# A nanobody against UPF0122 protein GX754_09155, swap by swap

Let's begin with a glutamine. It sat on a helix of our target, the UPF0122 protein GX754_09155 from Eubacteriales, with the starting nanobody's CDR3 loop gathered around it. All the structures and binding effects that follow were computed, and none was measured.

The target: MKNVYEIGLLADFYGQLLTRRQYEIIDMYYNNDYSLGEIAEHLGISRQGVYDNLKRGKNLLIGFEKKMGLVEKHLKREYAVKKIMELISELDARDTNSNNREGYRKIVECLESLKED

The starting nanobody: EVQLVESGGGVVQPGGSLRLSCAASGFTIRNYMIYWYRQAAGIERELIAAIYSSGITGYVDSVKGRFTISRDNSENTMYLQMNSLRAEDTGLYYCATADARTRRGGPDYWGQGTLVTVSS

Co-folded model of the target and the binder:
């Protein structure tokens, strides 16, 4: 489904919009594989408190994506670049005119600069 | 010393346009995500527009098609072009930034805000 991006990816785009506490708990659980018990001990709060912060933070991240669509736009851009590079590679492989090789190389360089952004 | 300073706010009639500026000093904006928030009286500050370090932009539905977020790296300045303004756009407008590679929660830097009033 369109809304089932991994929480780590959502946090990459929207993590700065969470409170510090929410972000810390999300990062420990999803990016660093801490257990609820380990997070609770580290932060000095209950396991239920950790779970509640995870749930609230997760729902906020999902809500931001529904409103703004940054992850969806990012993935569409990545897929488009990948598809264009595949098409250029096919054209290059079939083209017997070596004069076109410089053009294909320039196109690939342009596409690579988009990925670096 | 890091600062973000908003400007360009003012009083405008419905249907009018304003261009808000946010000048950065003490750091370069090139690798930062940029956010615009607004705060109407008695309401919590709300995110309205964002531009990711890759150049990808996003807007909430209430401003989509009317507002445009942008930046000028040579002037180290960020902008919000606001067209077709409505009375409900009245509020204090803040810019905020975050290093896209820093995972700390919350923006790193905030401006002081610039007031926009839309009234007849």

Numbering runs sequentially along each chain, without an antibody scheme, so our glutamine is target Q16. Binder D99, T102 and G106 hydrogen-bonded to it through their backbones, while CDR2 lay against target F13, K73, H74 and R77. Each variant was built on the best design so far, which I'll call the template.

## Around the glutamine

Engineered into the template, G106T loosened predicted binding. The backbone of this CDR3 glycine had hydrogen-bonded to the backbones of target Q16 and L18. The variant could not be placed reliably, but so close an approach probably left little room for a branched side chain.

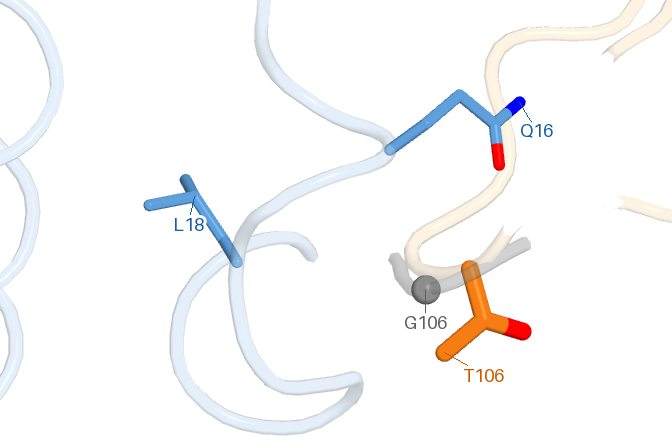
G106T beside target Q16 and L18, with the old residue in gray, the new in orange and the target's residues in blue. Only one of the repeated predictions is pictured each time, with dashes for its possible hydrogen bonds; a bond that most other predictions lack is treated as absent in the text.

According to the prediction, Y35H made the binder no better or worse at holding the target. The CDR1 tyrosine had rested on target L17. Histidine kept that contact and added packing and a hydrogen bond with Q16. Extra contacts brought no clear gain, and the template kept tyrosine.

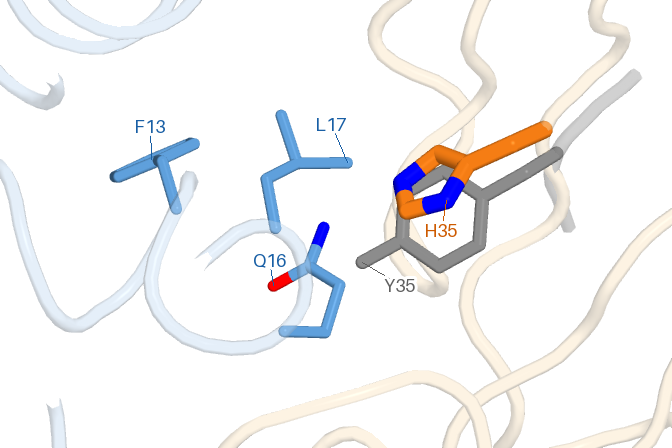
Y35H with target F13, Q16 and L17.

Next came Y52F+T102N+R104Y, and the predicted call was reduced binding. In the template, binder Y52 leaned on target F13, T102 bonded to Q16, and R104 grazed R20 and Y23. With the swaps made together and no dependable pose, I can't single out a cause.

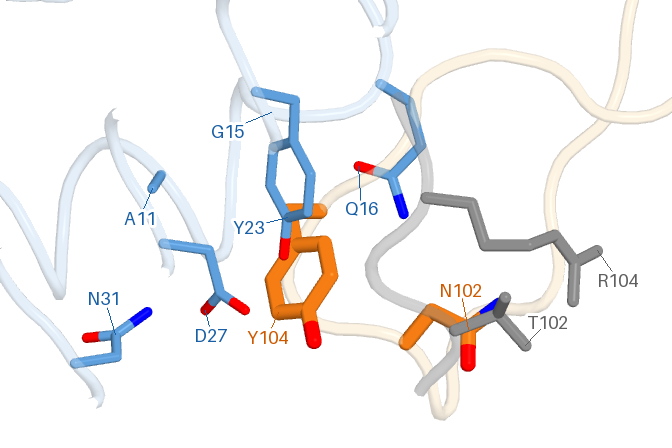
R104Y and T102N overlaid on the template's pose, near target G15, Q16, Y23 and D27.

## CDR2 and the neighboring loops

Introducing G58I weakened modelled binding. This CDR2 glycine had lain just within reach of target M68, L70 and K73. Those hydrophobic surfaces might seem to invite isoleucine, but no convincing complex emerged, perhaps because the gap was too narrow.

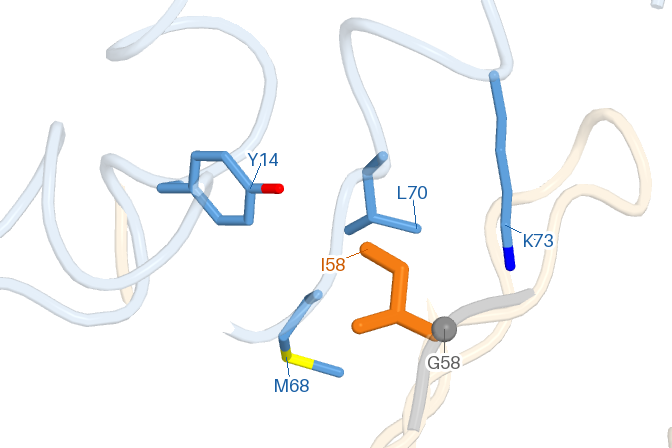
G58I overlaid on the template's pose, with target Y14, M68, L70 and K73.

The prediction had S54L making the binder worse at holding on. The CDR2 serine had touched target D117 and bonded to R77 through its backbone. Leucine's placement was uncertain, though a greasy group would plausibly sit poorly between charged neighbors.

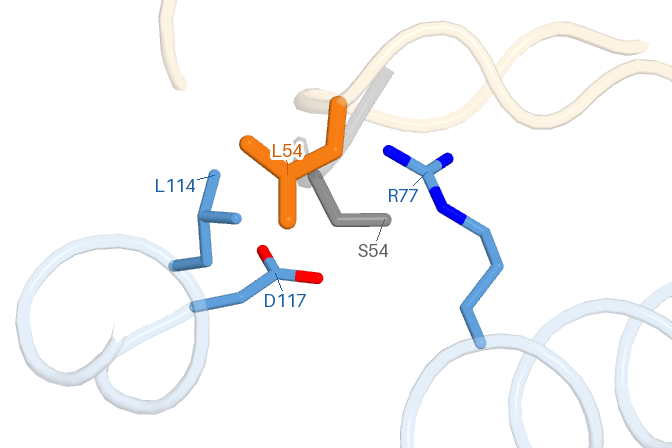
S54L with target R77, L114 and D117.

For M33I+S53Q+G105Y, the computed verdict was weaker binding. Binder M33 had brushed target F13 and Q16, S53 had no lasting partner, and G105 had skimmed G15, Q16, L18 and Y23. Tyrosine may have crowded CDR3, but the pose was unresolved and any of the swaps could have contributed.

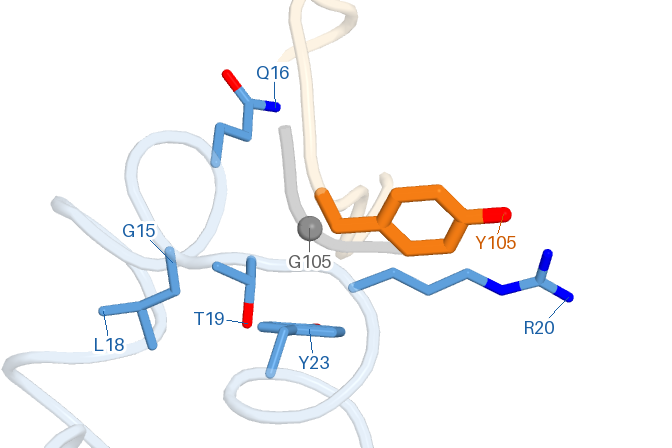
G105Y among target G15, Q16, L18, T19, R20 and Y23.

Built into the template, I56W loosened the predicted grip. The CDR2 isoleucine had nestled against target K73, H74 and R77. Lysine and arginine offer hydrocarbon stems for such packing, and I suspect tryptophan was too bulky here, although there was no trustworthy pose to check.

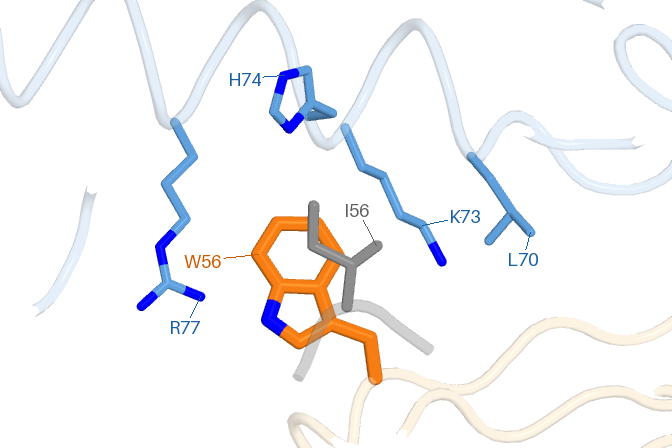
I56W with target L70, K73, H74 and R77.

By the prediction, S54D left the binder's hold about the same. Aspartate kept the backbone bond to target R77 and added a salt bridge to it, but also brought negative charge near target D117. Attraction and repulsion may have cancelled, and serine stayed.

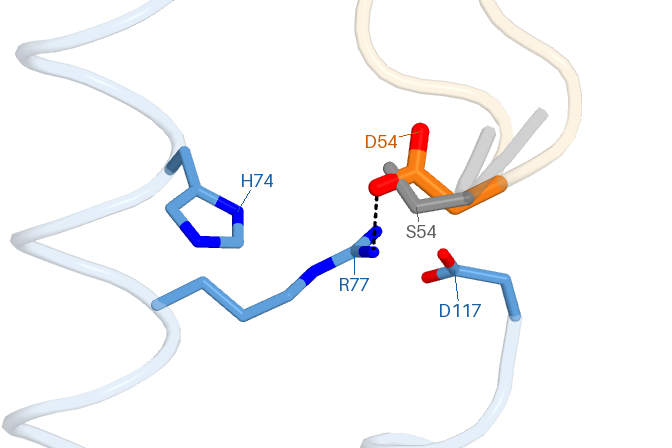
S54D with target H74, R77 and D117.

Then came Y52F+I56S+R104V, predicted to reduce binding. It removed a hydroxyl from the ring on target F13, shrank the side chain against K73, H74 and R77, and took away a charge near R20. Lost packing at binder position 56 is one reasonable guess, but the variant had no reliable placement.

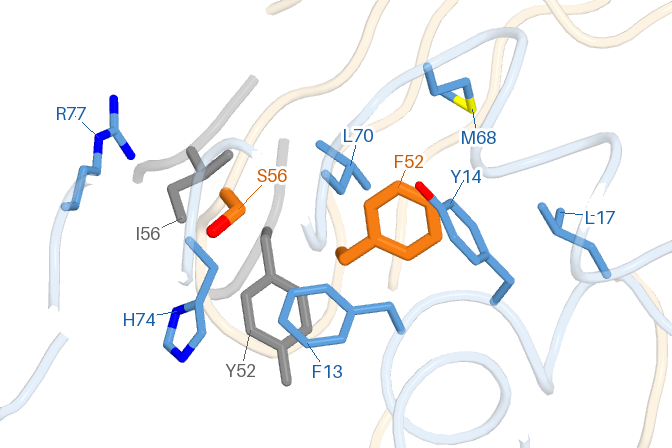
Y52F and I56S with target residues including F13, L70, H74 and R77.

## The loops facing target Q16 and L17

Placed in the template, P107Y preserved predicted binding. The CDR3 proline had only grazed target Q16, whereas tyrosine lay against L17. Meanwhile, binder S54 lost its packing with target D117, possibly offsetting the gain. The starting sequence remained the template.

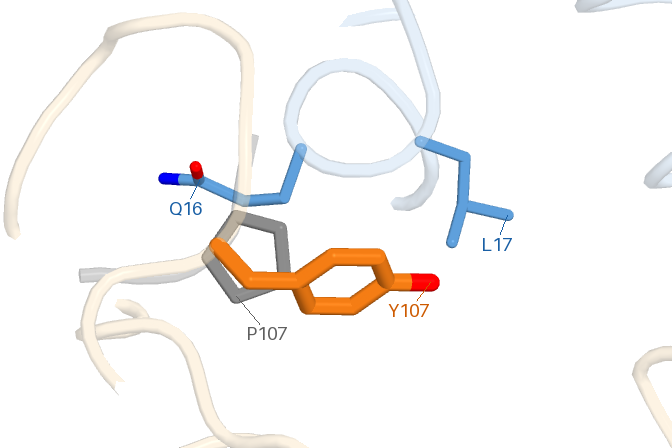
P107Y with target Q16 and L17.

According to the prediction, M33N made the binder better at holding the target. Where the CDR1 methionine had scarcely reached target F13 and Q16, asparagine hydrogen-bonded to Q16. Binder Y35 also gained a bond to Q16 and R103 a salt bridge to target D27, while S54 lost its bond to R77. Amides both donate and accept hydrogen bonds, which probably made asparagine a good partner for the glutamine. This variant became the template.

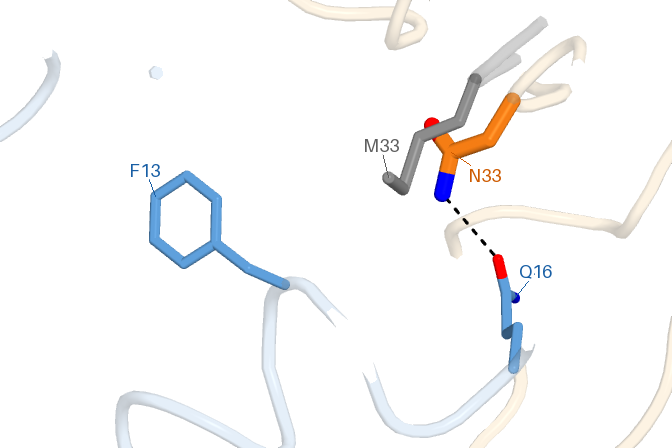
M33N with target F13 and Q16.

On to P107L, where the predicted call was enhanced binding. Leucine turned proline's glancing contact into packing against target Q16 and L17, although binder L47 lost L17 and R103 lost D27. A flexible aliphatic group may have fitted this surface better than the earlier tyrosine, but remember that their templates differed. P107L was carried forward with M33N.

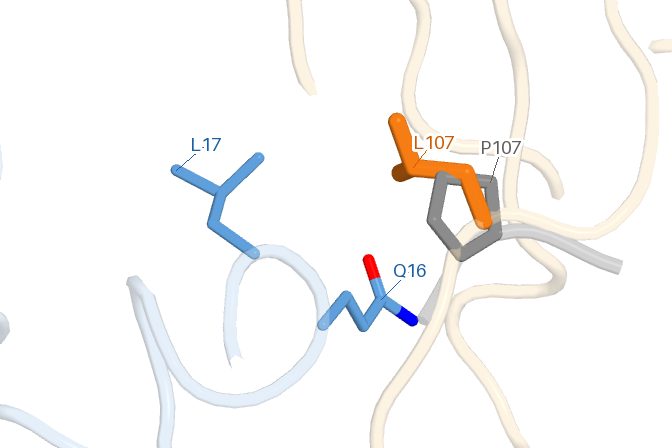
P107L with target Q16 and L17.

Engineered into that template, Y35F+A100L+G106I loosened computed binding. Phenylalanine still packed but lacked the hydroxyl to bond with target Q16, and L100, like alanine, hardly reached that residue. I106 met target R20 but gave up the backbone bonds to Q16 and L18. Binder D99 and L107 also lost their Q16 contacts, and R103 its salt bridge to target D12. Given G106T, I suspect the glycine swap most, though it wasn't isolated here.

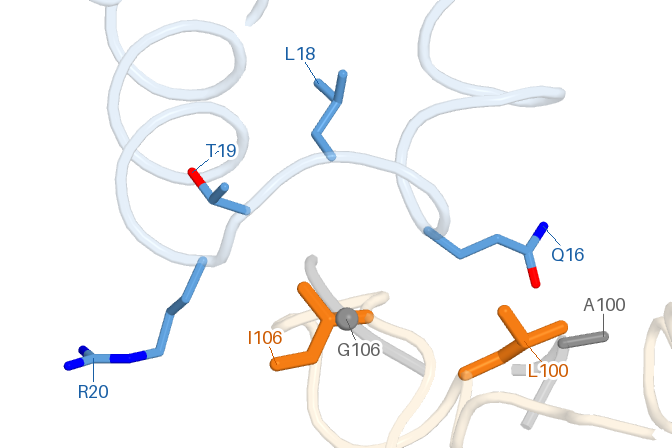
G106I and A100L with target Q16, L18, T19 and R20.

## CDR2 and the edge of CDR3

As modelled, S54D+T57S+G105A made the binder neither better nor worse at holding on. D54 traded packing on target D117 for a backbone bond to R77. S57 kept the bond to target K73, as a backbone contact well might. A105 settled against target Y23, but neighboring G106 lost its bond to L18. These exchanges apparently balanced, and none was kept.

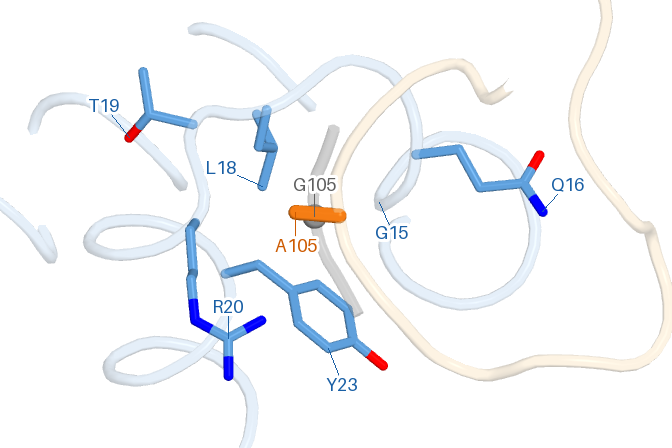
G105A among target G15, Q16, L18, T19, R20 and Y23.

For G58W, the predicted call was sharply reduced binding. Glycine had lightly touched target M68 and L70, and the tryptophan variant found no credible pose. Together with G58I, this suggested a tight spot where more bulk cost more.

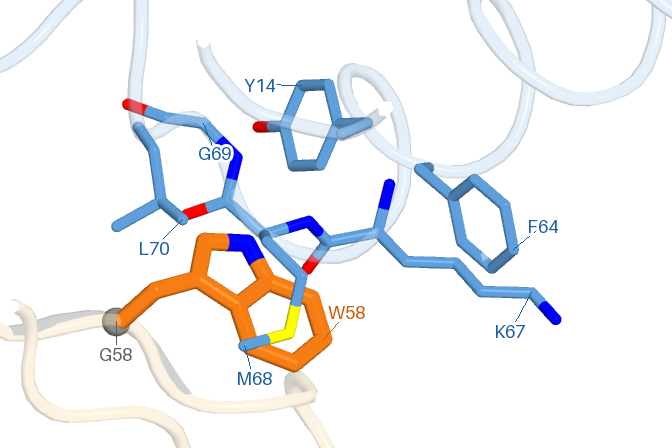
G58W overlaid on the template's pose, near target F64, K67, M68 and L70.

Added to the template, Y52R+I56L+T102G tightened predicted binding. Tyrosine had by then been hydrogen-bonding to the backbone of target F13 and packing against F13 and L70. Arginine did all that and added a salt bridge to target D117. Position 56 kept target H74 and exchanged K73 for R77, while position 102 only skimmed Q16 before and after. Binder S54 also gained a hydrogen bond to D117, and framework V60 met target K67. The salt bridge is an appealing explanation, but the credit belongs to the whole set, which became the template.

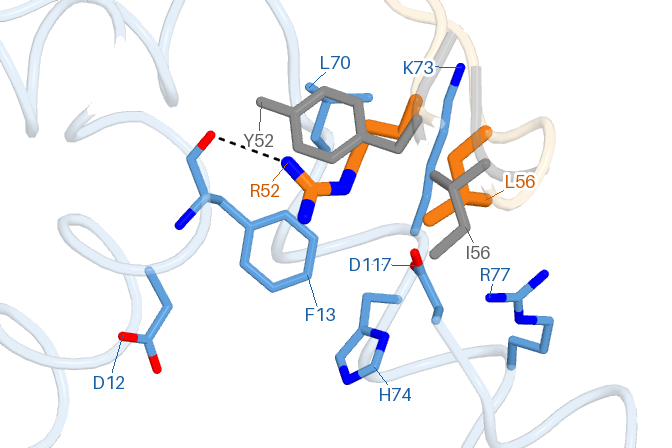
I56L and Y52R with target residues including F13, L70, H74, R77 and D117.

According to the prediction, L56W made the binder far worse at holding the target. Tryptophan kept leucine's contacts with target H74 and R77 and added K73, while binder R52 lost its packing on target L70. That hardly explains so large a drop, though it echoed I56W in suggesting a size limit. Leucine stayed.

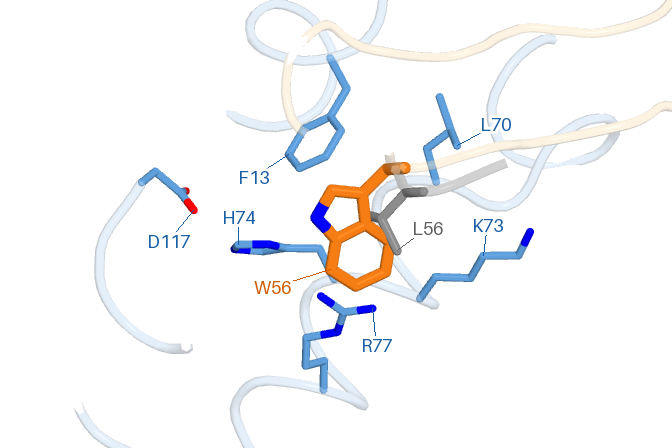
L56W with target F13, L70, K73, H74, R77 and D117.

## The whole interface

The best design carried M33N+Y52R+I56L+T102G+P107L. Its predicted binding ranked far above the start's, with moderate confidence in the modelled interface.

Its sequence: EVQLVESGGGVVQPGGSLRLSCAASGFTIRNYNIYWYRQAAGIERELIAAIRSSGLTGYVDSVKGRFTISRDNSENTMYLQMNSLRAEDTGLYYCATADARGRRGGLDYWGQGTLVTVSS

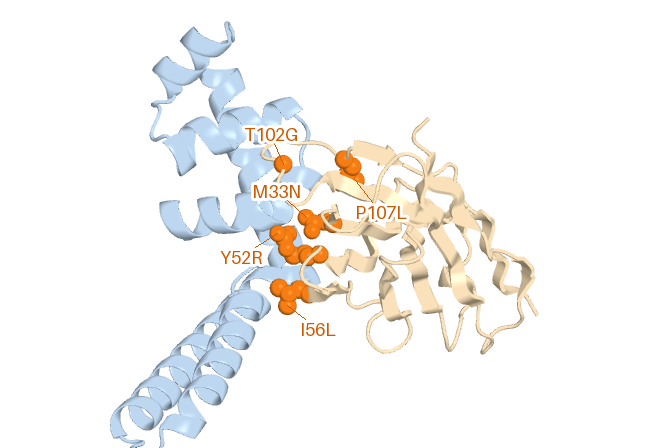
The final complex, with the target pale blue, the binder pale orange and side chains that differ from the start as orange spheres.

So what does this target want from a binder? The predictions favored surrounding target Q16 with hydrogen-bonding side chains at binder positions 33 and 35, backbone bonds from D99 and G106, and aliphatic packing from A98 and L107. At 35, tyrosine and histidine fared alike.

In CDR2, they favored a combination with a long, positive side chain at 52, spanning target F13, L70 and D117, and a medium-sized aliphatic one at 56 against H74 and R77. A small polar residue suited 54, the backbone at 57 held target K73, and framework L47 and V60 covered target F64, M68 and K67.

As for what to avoid, the predictions went against tryptophan at 56, leucine among the charges around 54, and branched or bulky replacements for the glycines at 58 and 106.